# Redesigning a nanobody against a dockerin domain protein

Our target was a dockerin type I domain-containing protein from Ruegeria.

Target sequence: MPDGIFSGELEIVKSYDIDSYKVSSLDALQILRIAVGLDPTFGPATPENLIAADLNQDGIVSSMDALIVLRNAVGLPTEYPARWVFLDAETDLSAISETNVRYVSGTQVTVTDGEFATEMTSILLGNIEVI

Starting nanobody, numbered sequentially along the chain: QVQLQESGGGLVQAGGSLRLSCTTSGLNLGESVLSWFRQAPGEEREFVGAIIWLGGLTDYADSVKGRFTISRDNAKNTFYLQMNSLKTEDTAVYYCAADGYDPDDPGKKVTYWGQGTQVTVSS

Co-folded model of the target and the binder:
């Protein structure tokens, strides 16, 4: 499998506080600010923030994403639950904008002597403000 | 100091209407999400509806959608819950809540709660 594409679910170990992984109604506020052309309250959105803001993965951060996050935060049904996506850590995100949220999930790994190592960026869709 | 104060609760006949108000102070509403919750005796608190103050975007629990409407008055720092076509199962203590930021510690997320107002729907 030296040229295989790594795909799968990864357990997140980068934060010790599991409750910080939950989306909140304030995340919906931040997404709505982005959708109407404002910066989040904590500063300009990063490419990772924009990826997290596009929950229906239609490539555009819109007020619909804010509603989706609000529903997630308050426990209402939605077809777009808060969920993890994983990107190759070296993925070029410089073209990401609020109207062009396009990226490739997953990564390719090289297996050497029955071992492999890879670095990935993990993003929780819906979680914009991590405090 | 952030305060939320509910008013407008009371006794109403089934099929009737009632409007609750929540007046806020000390809160930056442009950076807040305001909500209504309710709690019947012996039950867990239930989400009713919310408004993102910026832009006025609203959403509701399925059990009240189409009957309840949230609105706001920017000039009075007040948001409302208009309850129409009331049913006996709407009987509960209604709480307004705000998800916002601590004015004394910017960036710290805090949920503020009102004191609750009783709504009783009789058959």
């Amino acid at each position: 499998m030296p040229d295989g594409i790594f795909s799968g679910e990864l357990e997140i170990v980068k934060s010790y506080d599991i409750d910080s992984y939950k989306v909140s109604s304030l995340d919906a506020l931040q997404i709505l600010r982005i959708a109407v052309g404002l910066d989040p309250t904590f500063g300009p959105a990063t490419p990772e923030n924009l990826i997290a803001a596009d929950l229906n993965q239609d490539g555009i951060v819109s007020s619909m994403d804010a509603l989706i996050v609000l529903r997630n935060a308050v426990g209402l049904p939605t077809e777009y639950p808060a969920r993890w996506v994983f990107l190759d850590a070296e993925t070029d995100l410089s073209a990401i904008s609020e109207t062009n949220v396009r990226y490739v999930s997953g990564t390719q790994v090289t297996v050497t002597d029955g071992e492999f190592a890879t670095e990935m960026t993990s993003i929780l869709l819906g979680n914009i403000e991590v405090i | 100091q952030v305060q939320l104060q509910e008013s407008g609760g009371g006794l109403v006949q089934a099929g009737g209407s009632l409007r609750l108000s929540c007046t806020t102070s000390g809160l930056n509403l442009g950076e807040s999400v305001l909500s209504w919750f309710r709690q019947a005796p012996g039950e867990e608190r239930e989400f009713v509806g919310a408004i993102i103050w910026l832009g006025g975007l609203t959403d509701y629990a399925d059990s009240v959608k189409g009957r309840f409407t949230i609105s706001r008055d920017n000039a009075k720092n007040t948001f409302y819950l208009q309850m129409n076509s009331l049913k006996t199962e709407d009987t509960a203590v209604y709480y307004c809540a705000a998800d916002g930021y601590d004015p004394d510690d910017p960036g710290k997320k805090v949920t503020y709660w009102g004191q609750g107002t009783q709504v009783t729907v009789s058959s």

Every structure and every shift in binding described here came from computation, not from measurement.

## 1. L54Y, L57F and Y101E

The first variant combined L54Y, L57F and Y101E, and it ranked lower than the starting design. In the binder's CDR2 loop, Leu54 had rested against target Arg33, and Leu57 against target Leu67. In CDR3, Tyr101 had covered target Leu26 and hydrogen-bonded to target Gln30 and Glu129. The variant could not be placed reliably, so no single swap could be blamed.

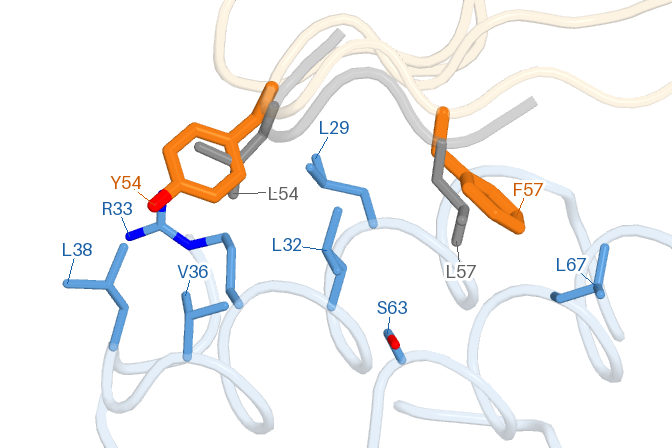
L54Y and L57F near target Arg33 and Leu67, with old side chains gray, new ones orange and target residues blue. The close-ups each come from a single predicted structure, whose polar contacts are dashed; the text follows the consensus of the predictions, so the two can differ.

## 2. G30Y and L57W

With G30Y and L57W, the modelled interaction got weaker. Binder Gly30, in CDR1, had only grazed target Leu29, while Leu57 had leaned on target Leu67. Both swaps added large rings, which may have been hard to accommodate, but there was no dependable model of the complex in which to check.

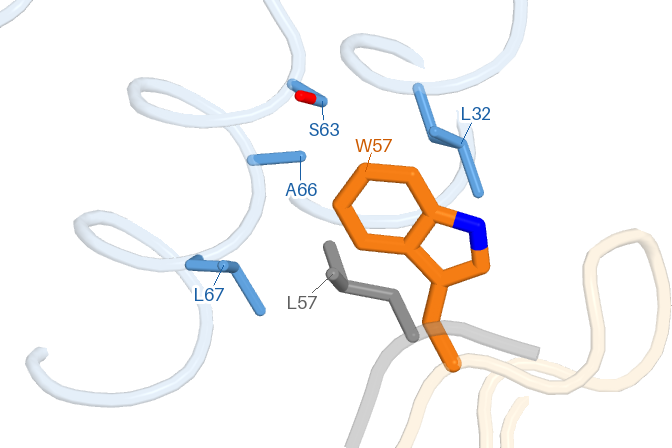
L57W beside target Leu32, Ala66 and Leu67.

## 3. G55L and K109P

G55L with K109P left predicted affinity essentially unchanged. In CDR2, Leu55 reached target Leu32 and Val36, where glycine had made no lasting contact, and neighbouring Leu54 also picked up target Leu32. In CDR3, proline touched target Ile131 but gave up the lysine's contact with target Leu26 and its hydrogen bond to the target's Glu129 backbone. Gains and losses may have cancelled, and the starting design remained the incumbent.

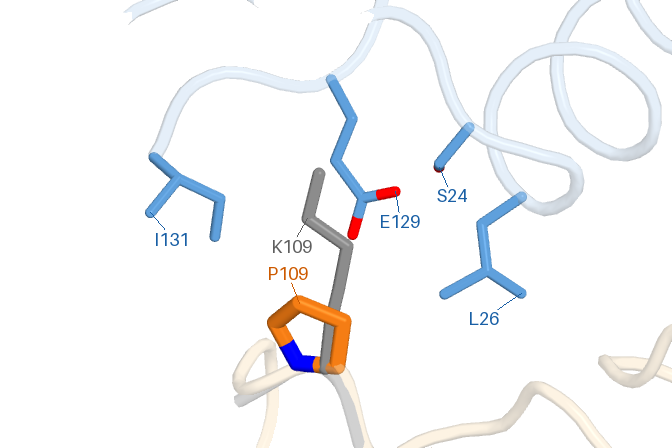
K109P near target Leu26, Glu129 and Ile131.

## 4. Y101K

The single swap Y101K was predicted to diminish binding. Lysine put a flexible, charged chain where the binder's tyrosine had offered a ring to target Leu26 and a hydrogen bond to target Gln30. No convincing bound arrangement emerged, suggesting that lysine could not fill that double role.

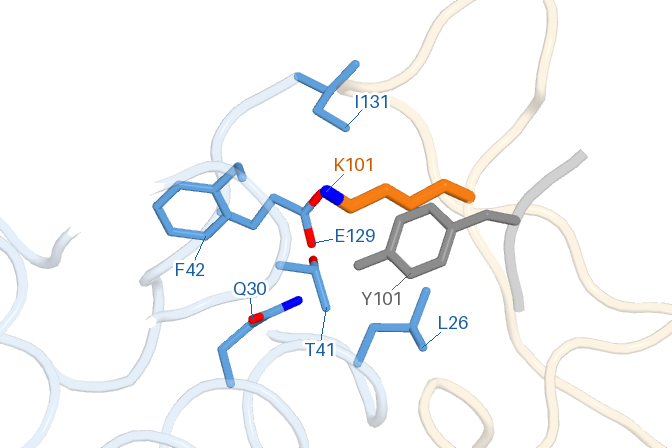
Y101K laid onto the earlier design's pose, near target Leu26, Gln30 and Glu129.

## 5. V33I, D99E and Y101M

Next came V33I, D99E and Y101M, and the modelled interface deteriorated. Binder Val33, in CDR1, had sat against target Ser25, and Asp99, in CDR3, had hydrogen-bonded to that serine. Each grew by one carbon, while methionine removed the ring and hydroxyl of binder Tyr101. The new contacts were uncertain, and the effects could not be separated.

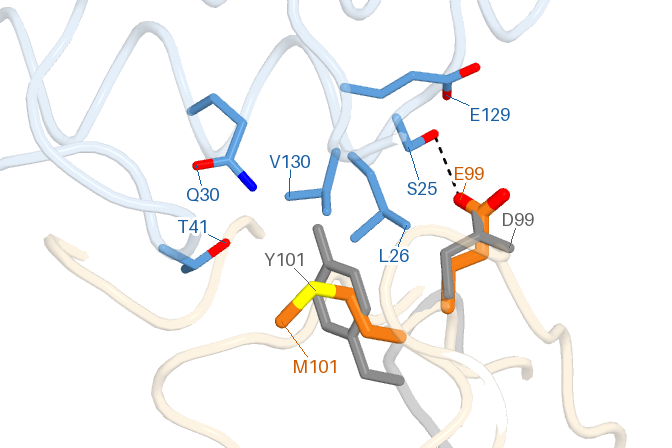
Y101M and D99E near target Ser25, Leu26 and Gln30.

## 6. Y101L

Y101L on its own ranked lower than the incumbent. Leucine kept the binder hydrophobic opposite target Leu26, but its side chain could not hydrogen-bond to target Gln30 or Glu129. The variant found no reliable placement, and hydrophobicity alone appeared insufficient here.

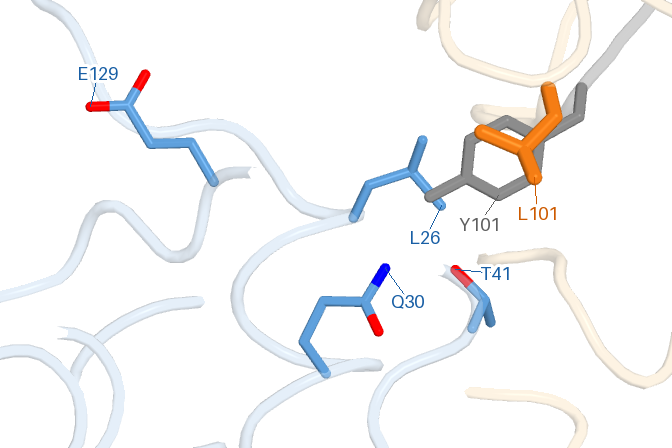
Y101L beside target Leu26, Gln30 and Glu129.

## 7. V33N and G100A

With V33N and G100A, predicted affinity increased. Binder Val33 had simply touched target Ser25, whereas the asparagine's amide also hydrogen-bonded to its side chain and backbone. Ala100, in CDR3, only brushed target Leu26, as glycine had. Elsewhere, binder Lys109 gained a salt bridge to target Asp27, although CDR2 lost some hydrophobic contacts.

The new polar bonds may have helped, or alanine may have steadied the loop. Both swaps went forward in the new incumbent.

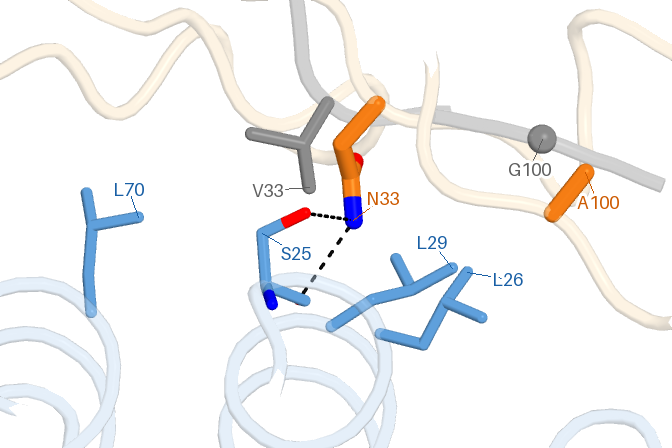
V33N and G100A near target Ser25, Leu26 and Leu29.

## 8. Y101W and G107N

The CDR3 swaps Y101W and G107N made the modelled interaction much weaker. Binder Tyr101 had lain against target Leu26 and Val130 while bonding to target Gln30, and Gly107 had skimmed target Val130. Tryptophan may have been too bulky, or the loop may have needed glycine's flexibility, but no trustworthy complex was available to decide.

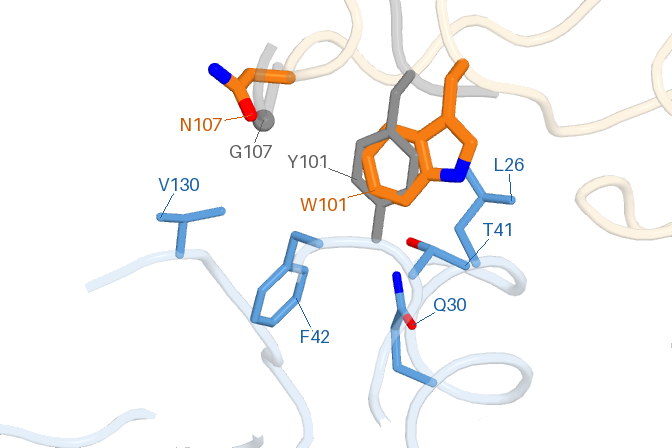
Y101W and G107N near target Leu26, Gln30 and Val130.

## 9. K109H

After the lone swap K109H, predicted affinity decreased sharply. The binder's lysine had run along target Leu26, formed a salt bridge with target Asp27 and hydrogen-bonded to target Asn127. Histidine, shorter and mostly uncharged, probably could not maintain that network, though its own contacts remained unresolved.

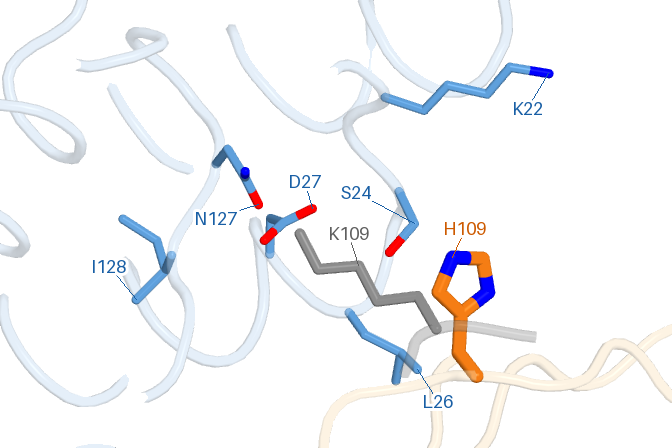
K109H among target Leu26, Asp27 and Asn127.

## 10. E31D and N33V

Pairing E31D with N33V in CDR1 gave a variant that ranked lower. Binder Asp31 kept the glutamate's contact with target Thr41 and added a salt bridge to target Arg33. The return to valine, however, removed the hydrogen bonds to target Ser25, and the CDR2 contacts shifted. A new salt bridge was evidently no guarantee of a better design.

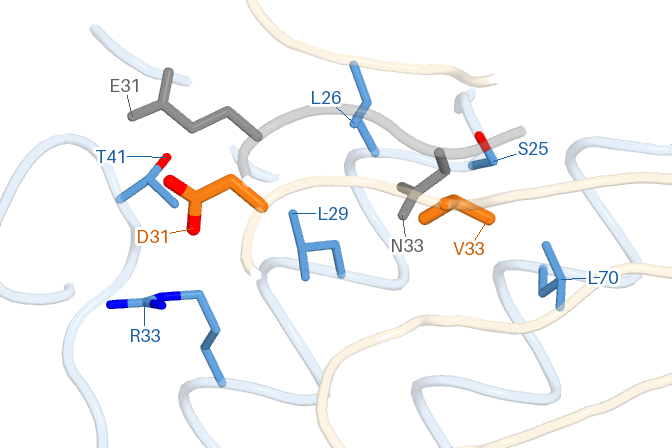
N33V and E31D near target Ser25, Arg33 and Thr41.

## 11. S32R and L54S

Under S32R and L54S, the modelled interface deteriorated severely. Binder Ser32, in CDR1, had scarcely reached target Leu26, while Leu54 had nestled against target Leu32 and Arg33. The variant's position on the target was uncertain. Either bringing a large charged group near a leucine or stripping hydrophobic surface from CDR2 could have been costly.

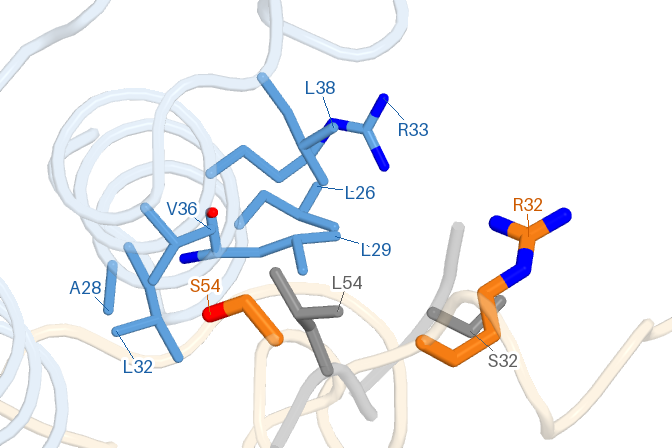
L54S and S32R laid onto the earlier design's pose, near target Leu26, Leu32 and Arg33.

## 12. N33V, L57N and D59N

Together, N33V, L57N and D59N were predicted to diminish binding. Binder Val33 again lacked the hydrogen bonds to target Ser25. In CDR2, Leu57 had touched target Leu32 and Ala66, whereas the polar Asn57 met target Leu67 instead. Binder Asn59 exchanged the aspartate's salt bridge with target Arg71 for a hydrogen bond. The contacts could not tell us which change mattered.

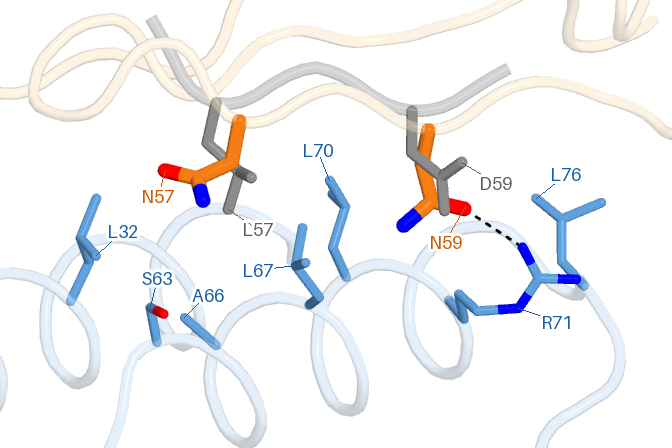
D59N and L57N near target Leu32, Leu67 and Arg71.

## 13. L54F and Y101H

The variant carrying L54F and Y101H ranked lower. Binder Phe54 kept the leucine's contacts with target Leu32 and Arg33 and extended to target Val36 and Leu38. Binder His101 stayed on target Leu26 and bonded to target Glu129, but lost the tyrosine's links to target Gln30 and Val130. A loss in one loop may have outweighed a gain in the other.

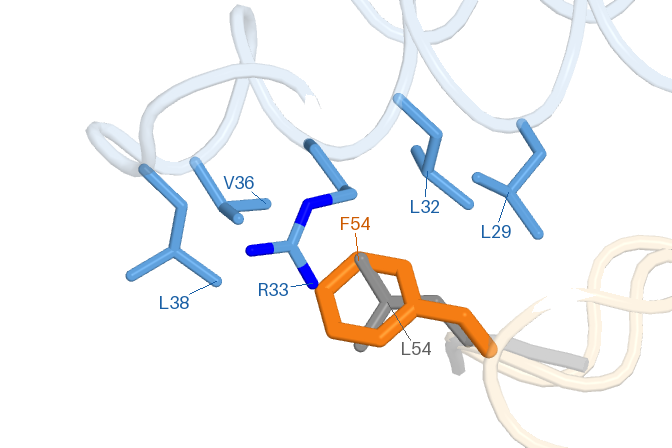
L54F near target Leu32, Arg33, Val36 and Leu38.

## 14. L54F

With L54F alone, the modelled interaction got stronger. Where leucine had met target Leu32 and Arg33, the ring also spread over target Leu29, Val36 and Leu38. A broad nonpolar side chain seemed to suit this largely hydrophobic patch, and the variant became the incumbent.

It differed from the previous variant only in keeping binder Tyr101, which pointed to histidine as the liability in that pair.

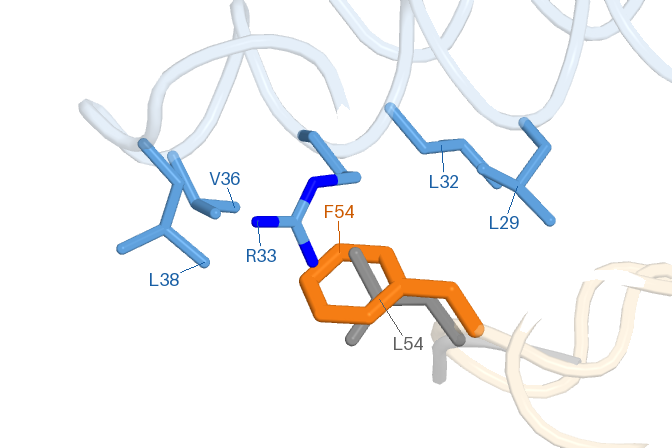
L54F among target Leu29, Leu32, Arg33, Val36 and Leu38.

## 15. I52Q and F54I

Two CDR2 swaps, I52Q and F54I, decreased predicted affinity greatly. Binder Ile52 had been tucked among target Ser25, Ala28, Leu29, Leu32 and Leu70, but glutamine made only glancing contact there. Binder Ile54 kept target Leu29, Leu32 and Arg33, yet fell short of Val36 and Leu38. Both swaps thinned the hydrophobic packing, which probably explained the drop.

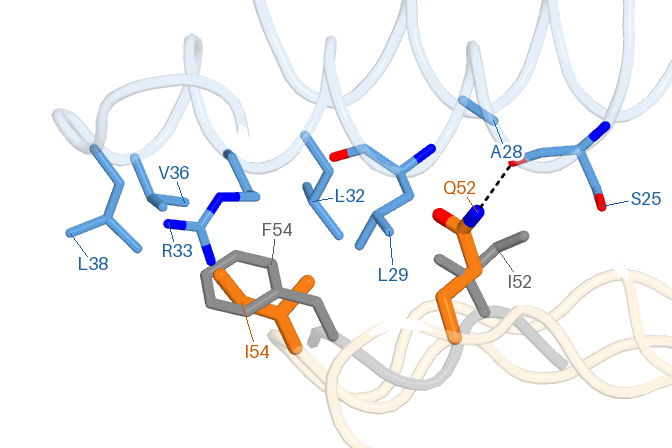
F54I and I52Q near target Ala28, Leu29, Leu32 and Val36.

## 16. E31Y, N33T and A100M

The combination of E31Y, N33T and A100M ranked far lower. In the incumbent, Glu31 had touched target Thr41, Asn33 had hydrogen-bonded to target Ser25, and Ala100 had just reached target Leu26. Extra bulk or lost hydrogen bonds were plausible causes, but the complex was too uncertain to support either.

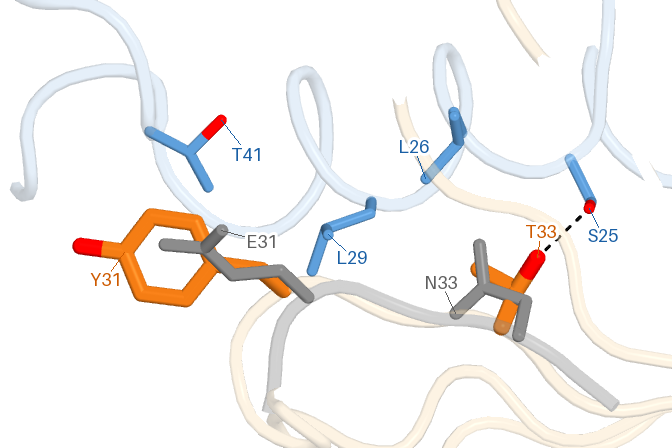
N33T and E31Y near target Ser25, Leu29 and Thr41.

## 17. N33V, G55A and D59N

With N33V, G55A and D59N, the modelled interface improved. Binder Val33 gave up the hydrogen bonds but stayed against target Ser25 and Leu29. Binder Ala55 placed a methyl group on target Leu32, where glycine had held no stable contact. Binder Asn59 touched target Leu67 and Leu70 and hydrogen-bonded to target Arg71, whose salt bridge passed from binder Asp59 to framework Asp62.

N33V and D59N had also appeared in variant 12, so their company seemed to matter. No swap could take sole credit, and all three entered the incumbent.

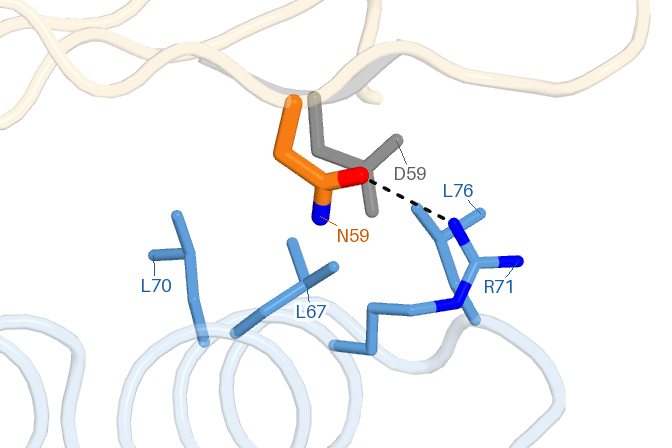
D59N near target Leu67, Leu70 and Arg71.

## The resulting design and what the target wanted

Variant 17 was the best overall. It carried L54F, G55A, D59N and G100A, with binder position 33 back at valine. It ranked far higher than the start, although confidence in its predicted interface was moderate.

Final sequence: QVQLQESGGGLVQAGGSLRLSCTTSGLNLGESVLSWFRQAPGEEREFVGAIIWFAGLTNYADSVKGRFTISRDNAKNTFYLQMNSLKTEDTAVYYCAADAYDPDDPGKKVTYWGQGTQVTVSS

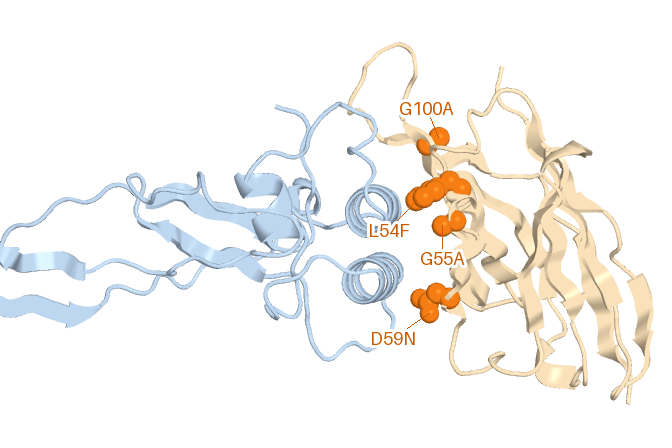
The whole final complex, with the target pale blue, the binder pale orange and side chains that differ from the start as orange spheres.

The predictions favored hydrophobic cover for the target's leucine-rich helices. Binder Ile52, Phe54, Ala55 and Leu57 gathered around target Leu32, with the ring at 54 the one gain demonstrated in isolation. Binder Ala50 and framework Phe47, never varied, extended that cover to target Leu70, Val74 and Leu76.

They also favored CDR3 side chains that lay against target Leu26 while making a polar bond: tyrosine at 101 for target Gln30, lysine at 109 for target Asp27 and, less directly tested, aspartate at 99 for target Ser25. Depending on context, binder position 33 accepted valine or asparagine, and position 59 accepted aspartate or asparagine opposite target Arg71.

The predictions argued against replacing binder Tyr101, since every variant that did so ranked lower, and against histidine at 109. With less certainty, because those swaps came in groups, they also disfavored polar side chains at binder positions 52, 54 and 57, and large rings at 57.